# Antibody edits against the N-terminal strand of Rpo11

The target was Rpo11, a subunit of the DNA-directed RNA polymerase of Methanomicrobiales archaea. The site was a strand near its N-terminus and the acidic loop that follows, and the binder was an antibody Fv.

Target sequence: MKLKLLELTDDKARILFEGEGNTYIDALATELIRDPQVDVAQRKQAFRFTDPELVVTTVGGRPPLLAITDAAKRLSGYAGEILSQMEALETA

Starting design: VH: QITLKESGPTLVKPTQTLTLTCTVSGFSVASNAVNWIRQPPGKALEWLGVIWPKDITAYNAAFMSRLTITKDNSKNQVVLTMNNMDPVDTATYYCARAPEGLGYKLFGYWGQGTLVTVSS VL: DIQMTQSPSSLSASVGDRVTITCKASQDIRNRLAWYQQKPGKAPKLLIYDASTLHTGVPDRFSGSGYGTDFTFTISSLQPEDIATYFCQQHNDVQLTFGQGTKLEIK

Backbone model:
């Protein structure tokens, strides 16, 4: 997975995710919209078979890259909780 | 002391690929963003692109189809590759870094630049 | 992308004069405007960022102002060492763009 920044301002980020499927970007967008300072968080795709873009806008001075970072950390934490619970079942 | 230095060929023929190397000292490319900027003789500066830690990139949309920026953390080097050179690409090429704490869109440290001439 | 237009393209002034250069952005860039000085054969030098903040080590005869689309750069009392080309750069979007420059000469 490679990231290219297409737009980045104080309150907007548009990021191209090369070699990535839609599922990860959709999960990230869903988690982002839970942030009260995130206005827009959605996956965009110019064509069905092209790499997806994530578009994020923010309000109240919240940096969009920080919002994305925090959302990604929360998703990683959710995956870690699933892993911890599955491992506990296997050792029982 | 932070330094940047561009190196590579000074003469390239039309259609050929340009490869320039920025060698840095006093900071790590593994943890700092490095930009490429060019200036055609007597003309405005043009930002070409940037590479961040973890190889995240952004490119000037006008050059995106023929421009690649990569790096080698172990050599502390950033490499610019530009395909299909044309005489209008004749310029002084700089690598640059932002001042400490000022993000990545400002250029406080510059290399001395290297003039690349594209001519038959 | 955001186009930056400077005026004038060249300027002659005497030592001690107040010099004013303007820069106009094609769309709102808030205060995200930087000014650079470039002497012949040298890399640019950052003078001002965020429209009015002096970069470390820059003499206070240099100043900037503006917000939105219209920006002004001022040298309060021109010195002989200020002979250079001056240009603006927006740092609002990652698609960074520069003004075409203003060449400053001493009369």
């Amino acid at each position: 997975m490679k990231l290219k920044l297409l737009e980045l301002t104080d309150d907007k980020a548009r990021i191209l995710f090369e070699g990535e499927g839609n599922t990860y970007i959709d999960a990230l967008a869903t988690e982002l919209i839970r942030d009260p300072q995130v206005d827009v968080a959605q996956r965009k795709q110019a064509f069905r078979f092209t790499d997806p873009e994530l578009v994020v806008t923010t309000v109240g001075g919240r940096p969009p890259l920080l919002a994305i970072t925090d959302a990604a950390k929360r998703l990683s934490g959710y995956a870690g909780e699933i892993l911890s619970q599955m491992e506990a079942l296997e050792t029982a | 002391q932070i330094t940047l230095k561009e190196s590579g060929p000074t003469l390239v023929k039309p259609t050929q690929t340009l490869t320039l190397t920025c060698t840095v000292s006093g900071f790590s490319v593994a943890s700092n963003a490095v930009n490429w900027i060019r200036q055609p003789p007597g003309k405005a500066l043009e930002w070409l692109g940037v590479i961040w830690p973890k190889d995240i990139t952004a490119y000037n949309a006008a050059f995106m189809s023929r421009l690649t920026i990569t790096k080698d953390n172990s050599k502390n080097q950033v490499v610019l590759t530009m395909n299909n050179m044309d005489p209008v690409d004749t310029a002084t090429y700089y690598c640059a870094r932002a001042p400490e704490g000022l993000g990545y869109k400002l250029f406080g440290y510059w290399g001395q630049g290297t003039l690349v001439t594209v001519s038959s | 992308d955001i186009q930056m237009t400077q005026s004038p393209s060249s300027l002659s002034a005497s030592v001690g004069d107040r010099v004013t250069i303007t820069c106009k952005a094609s769309q709102d860039i808030r205060n995200r405007l930087a000014w650079y000085q470039q002497k012949p054969g040298k890399a640019p030098k950052l003078l001002i960022y965020d429209a009015s903040t002096l970069h470390t080590g820059v003499p206070d005869r240099f100043s900037g102002s503006g917000y939105g689309t219209d920006f002004t750069f001022t040298i309060s009392s021109l010195q002989p060492e200020d002979i250079a080309t001056y240009f603006c750069q927006q740092h609002n979007d990652v698609q960074l763009t520069f003004g075409q420059g203003t060449k400053l000469e001493i009369k």

Numbering runs sequentially along each chain, without an antibody scheme. All structures and outcomes were computed, so each change in binding is a prediction rather than a measurement.

In the starting model, the heavy-chain CDR-H2 loop lay along target Leu3 to Leu5, while CDR-H3 and the light-chain CDR-L3 met around target Leu8. Arginines in CDR-L1 reached Asp10 and Asp11 in the target's loop.

## Heavy-chain Thr57Val

Heavy-chain Thr57Val ranked worse than the start. Thr57 had formed backbone-to-backbone hydrogen bonds with target Leu3 and Leu5, and the mutant could not be placed reliably. Valine keeps those backbone groups, so the contacts alone did not explain the drop.

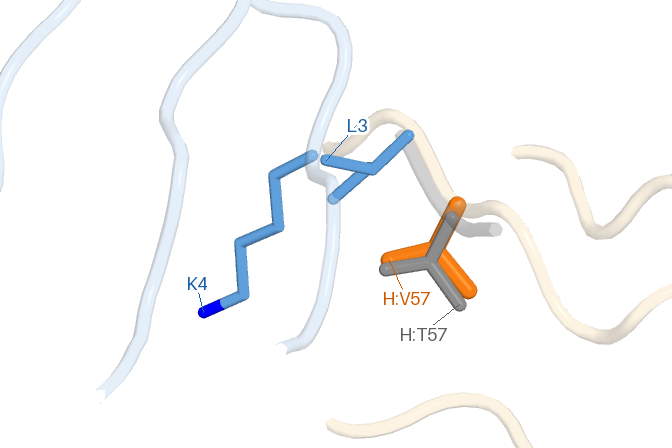
Heavy-chain Thr57Val, with the old side chain in gray, the new one in orange, and target Leu3 and Lys4 in blue. Dashes in these pictures mark polar contacts in a single prediction; the description keeps to bonds found in a majority of the models.

## Heavy-chain Ile56Arg/Tyr59Ser and light-chain Val94Thr

Combining heavy-chain Ile56Arg/Tyr59Ser with light-chain Val94Thr also ranked worse than the start. Ile56 had rested on target Leu3, Tyr59 on Lys4, and Val94 on Glu7 and Leu8. The new contacts were uncertain. All these edits reduce hydrophobic character, so poorer packing is plausible, though none can be blamed individually.

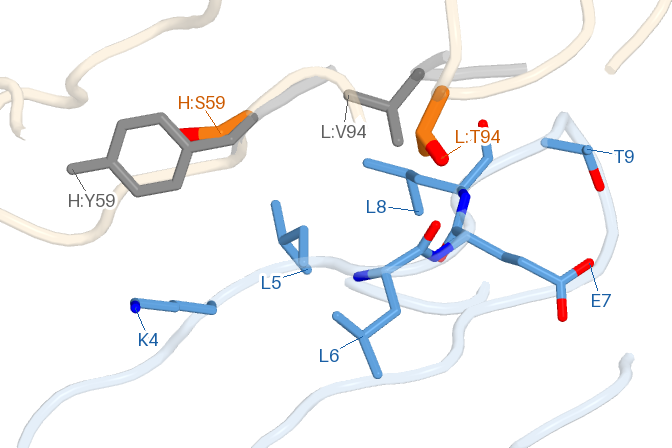
Light-chain Val94Thr and heavy-chain Tyr59Ser, laid onto the earlier design's pose beside target Lys4 to Thr9.

## Light-chain Asp93Phe

With light-chain Asp93Phe the design ranked worse, and the start remained the running best. Asp93 had hydrogen-bonded to the backbone of target Leu8 and leaned against Thr9. No dependable pose emerged, but a phenyl ring cannot replace a carboxylate as a hydrogen-bond acceptor, which may account for the loss.

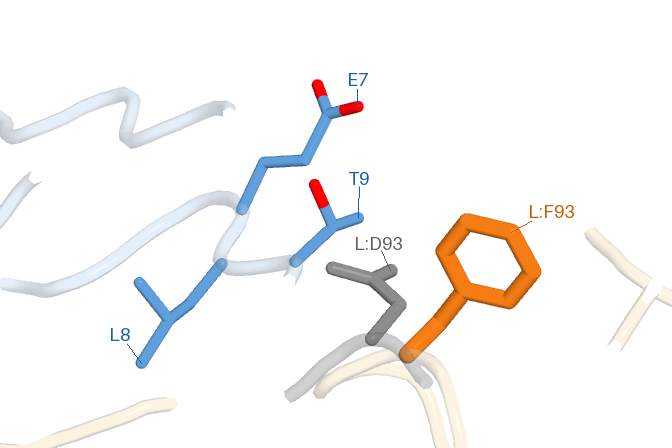
Light-chain Asp93Phe beside target Glu7, Leu8 and Thr9.

## Heavy-chain Tyr104Phe

Heavy-chain Tyr104Phe ranked better and became the running best. The ring packed against target Leu8 both before and after, and heavy-chain Lys105 now packed there too. Removing the hydroxyl probably gave the leucine a more nonpolar setting while preserving the ring's shape.

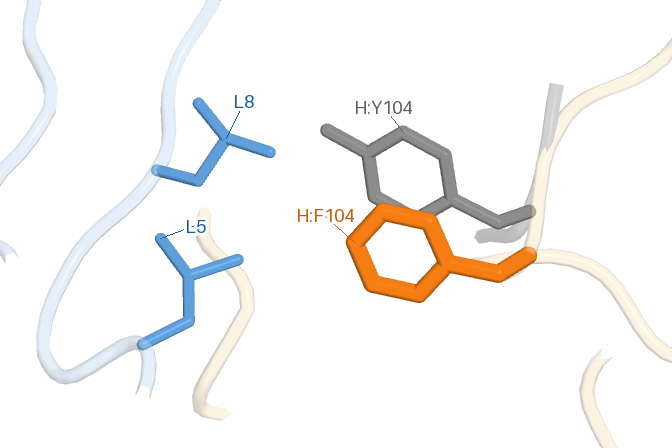
Heavy-chain Tyr104Phe with target Leu5 and Leu8.

## Light-chain Arg32Gln

The light-chain Arg32Gln mutant ranked worse than the running best. Arg32 had made a salt bridge with target Asp10, whereas the shorter, neutral glutamine only grazed it. Losing that charge pair was the likely cost.

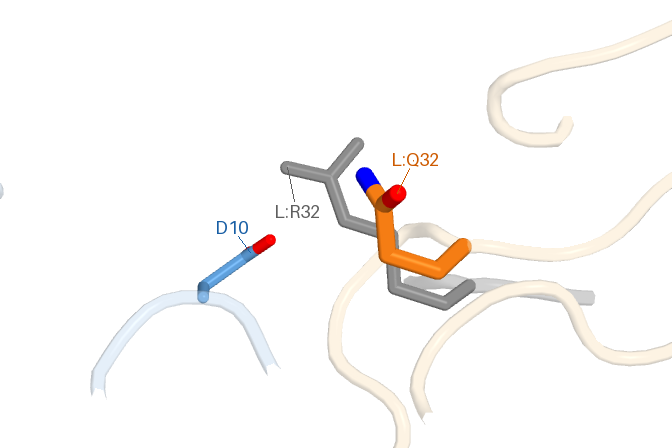
Light-chain Arg32Gln near target Asp10.

## Heavy-chain Lys105Tyr and light-chain His55Gln/Asn92Arg

Together, heavy-chain Lys105Tyr and light-chain His55Gln/Asn92Arg ranked worse. Where Asn92 had merely brushed the target, Arg92 packed against and hydrogen-bonded to Thr9, and formed salt bridges with Asp10 and Asp11. Light-chain position 55 made no lasting contact in either form.

Meanwhile, Tyr105 kept neither the lysine's hydrogen bond to the target Leu8 backbone nor its packing, and heavy-chain Phe104 also came off Leu8. Those losses may have driven the result, but the arginine cannot be assumed to have helped.

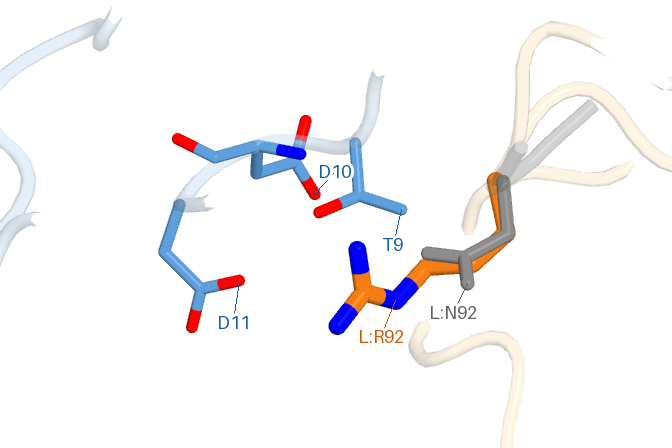
Light-chain Asn92Arg beside target Thr9, Asp10 and Asp11.

## Heavy-chain Lys105Ala and light-chain Val94Asn/Gln95Met

Heavy-chain Lys105Ala plus light-chain Val94Asn/Gln95Met ranked far worse. Lys105 and Val94 had each packed against target Leu8 and hydrogen-bonded to its backbone, while Gln95 had scarcely reached Leu6. The mutant's placement was unreliable. Disturbing Leu8's partners on both chains seems a likely cause, although the edits were not separated.

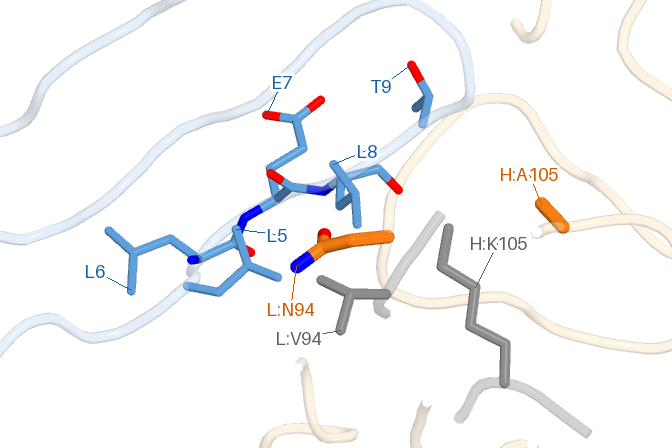
Light-chain Val94Asn and heavy-chain Lys105Ala along target Leu5 to Thr9.

## Light-chain Asp93Thr

On its own, light-chain Asp93Thr ranked far worse. Asp93 had sat near the like charge of target Glu7, but it had also held the Leu8 backbone and touched Thr9. The mutant gave no trustworthy pose. Since phenylalanine had lost here too, aspartate's hydrogen-bonding geometry probably outweighed any repulsion.

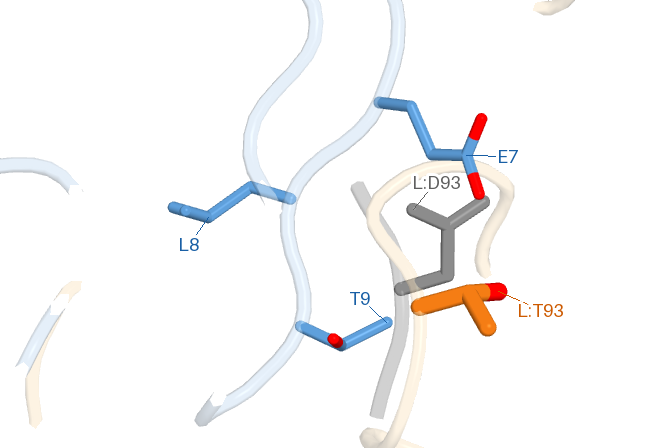
Light-chain Asp93Thr with target Glu7, Leu8 and Thr9.

## Heavy-chain Lys105Ile

The single edit heavy-chain Lys105Ile ranked far worse as well. Its contacts could not be established. Isoleucine is hydrophobic enough to suit target Leu8, but it is branched and has no amino group to offer that residue's backbone. This suggests that lysine's reach and hydrogen bond mattered.

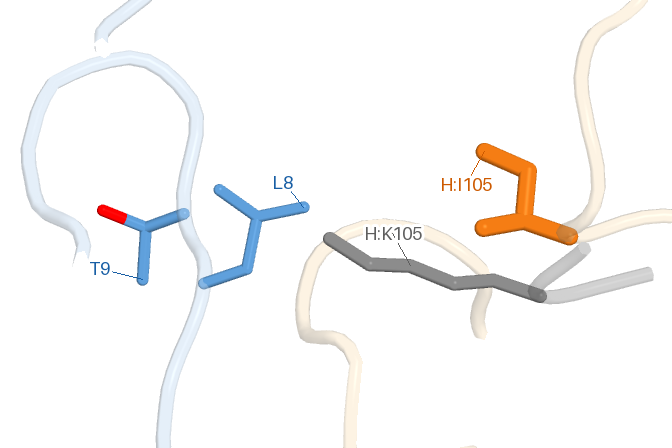
Heavy-chain Lys105Ile near target Leu8 and Thr9.

## Light-chain Asn92Tyr

Light-chain Asn92Tyr ranked better and was carried forward alongside heavy-chain Tyr104Phe. The asparagine had only skimmed target Leu8, Thr9 and Asp10, whereas tyrosine settled against Thr9. The larger ring presumably filled space left open at the start of the loop.

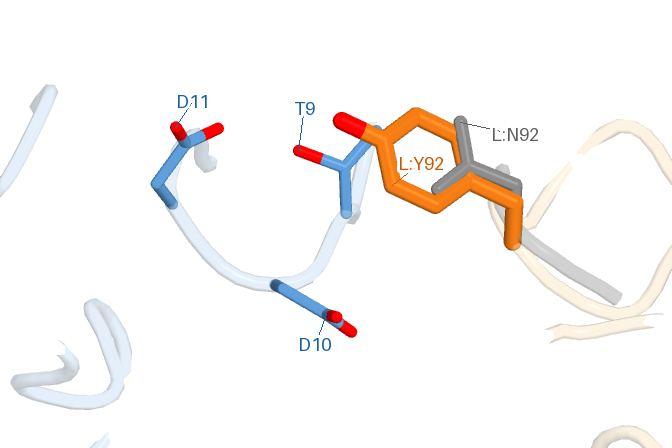
Light-chain Asn92Tyr beside target Thr9, Asp10 and Asp11.

## Light-chain Tyr92Arg

Changing that position again, light-chain Tyr92Arg ranked far worse than the new running best. Arginine kept the packing against target Thr9 and added salt bridges to Asp10 and Asp11, so the contacts did not explain the outcome. Extra charge pairs in a model do not guarantee stronger predicted binding.

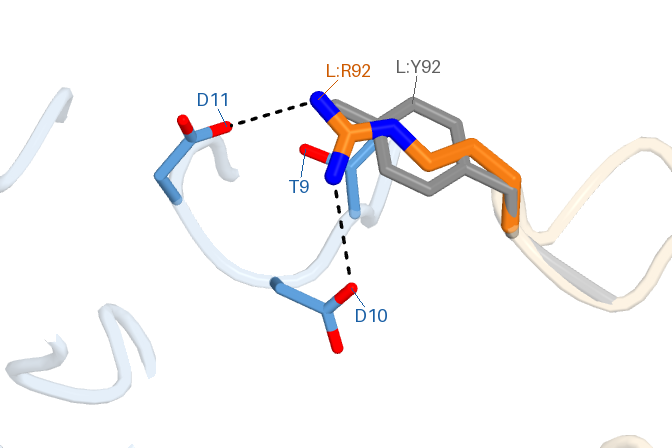
Light-chain Tyr92Arg with target Thr9, Asp10 and Asp11.

## Heavy-chain Thr57Ser/Phe104Trp and light-chain Arg30Phe

The mutant carrying heavy-chain Thr57Ser/Phe104Trp and light-chain Arg30Phe ranked far worse. Beforehand, Thr57 had paired with the target's backbone, Phe104 had covered Leu8, and Arg30 had formed salt bridges with Asp10 and Asp11. With separate parts of the interface changed and no clear pose afterward, the cause stayed unresolved.

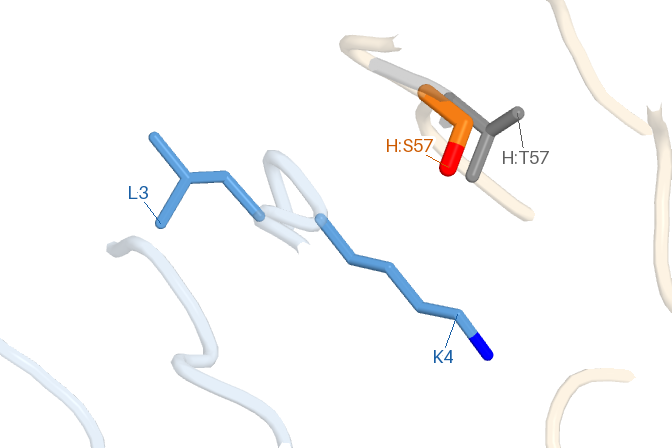
Heavy-chain Thr57Ser beside target Leu3 and Lys4.

## Heavy-chain Leu102Arg and light-chain Tyr92Arg/Val94Ile

Heavy-chain Leu102Arg with light-chain Tyr92Arg/Val94Ile likewise ranked far worse. Position 102 had no stable target contact before or after. Ile94 kept valine's packing on target Glu7 and Leu8 and its backbone bond to Leu8. Arg92 again paired with the target's aspartates, and it was the main suspect because it had ranked far worse alone.

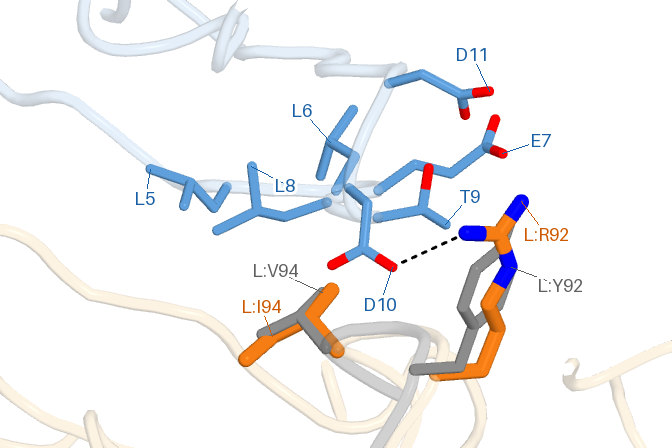
Light-chain Tyr92Arg/Val94Ile along target Leu5 to Asp11.

## Heavy-chain Trp52Phe and light-chain Arg30Ser/Val94Ile

Heavy-chain Trp52Phe with light-chain Arg30Ser/Val94Ile ranked better, and all three edits were kept. Phe52 lay against target Leu5 as tryptophan had, and Ile94 preserved the contacts with Glu7 and Leu8. Ser30 gave up the salt bridges to target Asp10 and Asp11, so these appeared dispensable in this combination. A closer hydrophobic fit might explain the gain, but no edit was isolated.

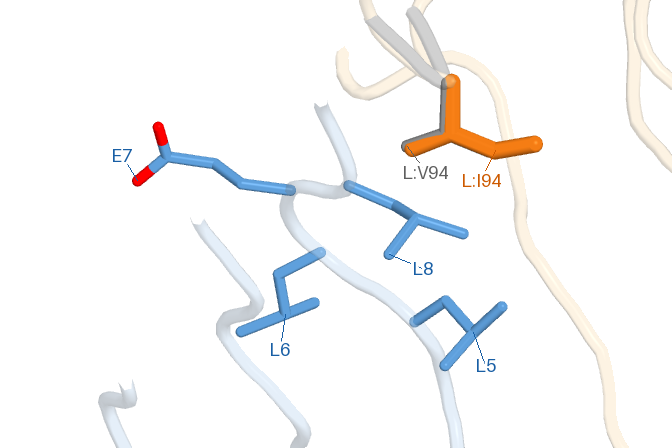
Light-chain Val94Ile beside target Leu5 to Leu8.

## Heavy-chain Ala58Thr/Phe104Thr and light-chain Arg32Tyr

Against that running best, heavy-chain Ala58Thr/Phe104Thr with light-chain Arg32Tyr ranked far worse. Ala58 had packed against target Leu5 and Phe104 against Leu8, while Arg32 had paired with Asp10. The new complex could not be modelled with confidence. Losing the ring, losing the charge or crowding Leu5 could each have contributed.

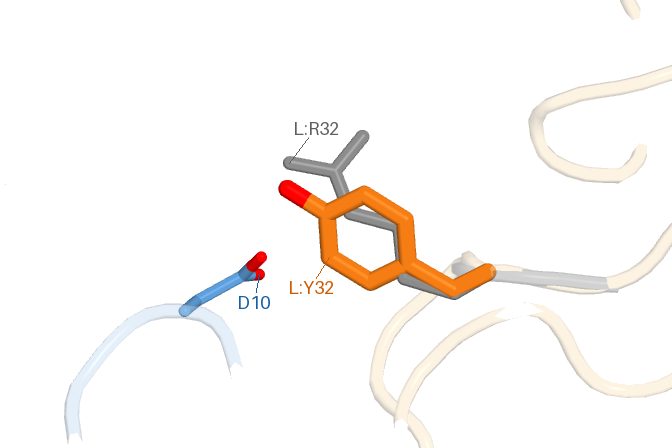
Light-chain Arg32Tyr, laid onto the earlier design's pose near target Asp10.

## The final design and what the target wants

The overall best carried heavy-chain Trp52Phe/Tyr104Phe and light-chain Arg30Ser/Asn92Tyr/Val94Ile. It ranked far better than the start, and its interface was predicted with confidence.

Final design: VH: QITLKESGPTLVKPTQTLTLTCTVSGFSVASNAVNWIRQPPGKALEWLGVIFPKDITAYNAAFMSRLTITKDNSKNQVVLTMNNMDPVDTATYYCARAPEGLGFKLFGYWGQGTLVTVSS VL: DIQMTQSPSSLSASVGDRVTITCKASQDISNRLAWYQQKPGKAPKLLIYDASTLHTGVPDRFSGSGYGTDFTFTISSLQPEDIATYFCQQHYDIQLTFGQGTKLEIK

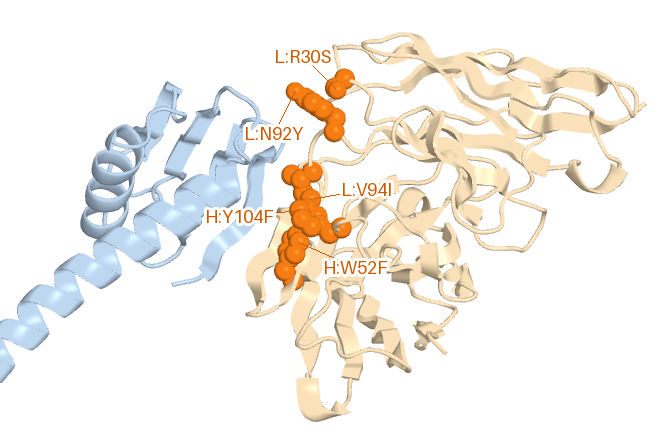
The whole final complex, with the target pale blue, the binder pale orange, and side chains that differ from the start as orange spheres.

The predictions favored a binder that hydrogen-bonds to the target strand's backbone and covers its leucines. Target Leu8 was the hub, held by a nonpolar ring at heavy-chain 104, a branched hydrophobic residue at light-chain 94, and hydrogen bonds from heavy-chain Lys105 and light-chain Asp93. Along target Leu3 to Leu6, heavy-chain Thr57 supplied backbone pairing, with packing from heavy-chain Phe52, Ile56, Ala58, Tyr59 and Met64.

At the target's loop, the predictions favored tyrosine at light-chain 92 against Thr9 and arginine at light-chain 32 against Asp10, while light-chain 30 could do without a charge. They disfavored replacing light-chain Asp93 or Arg32, or heavy-chain Thr57 or Lys105. They also disfavored arginine at light-chain 92, despite the acidic target residues within its reach.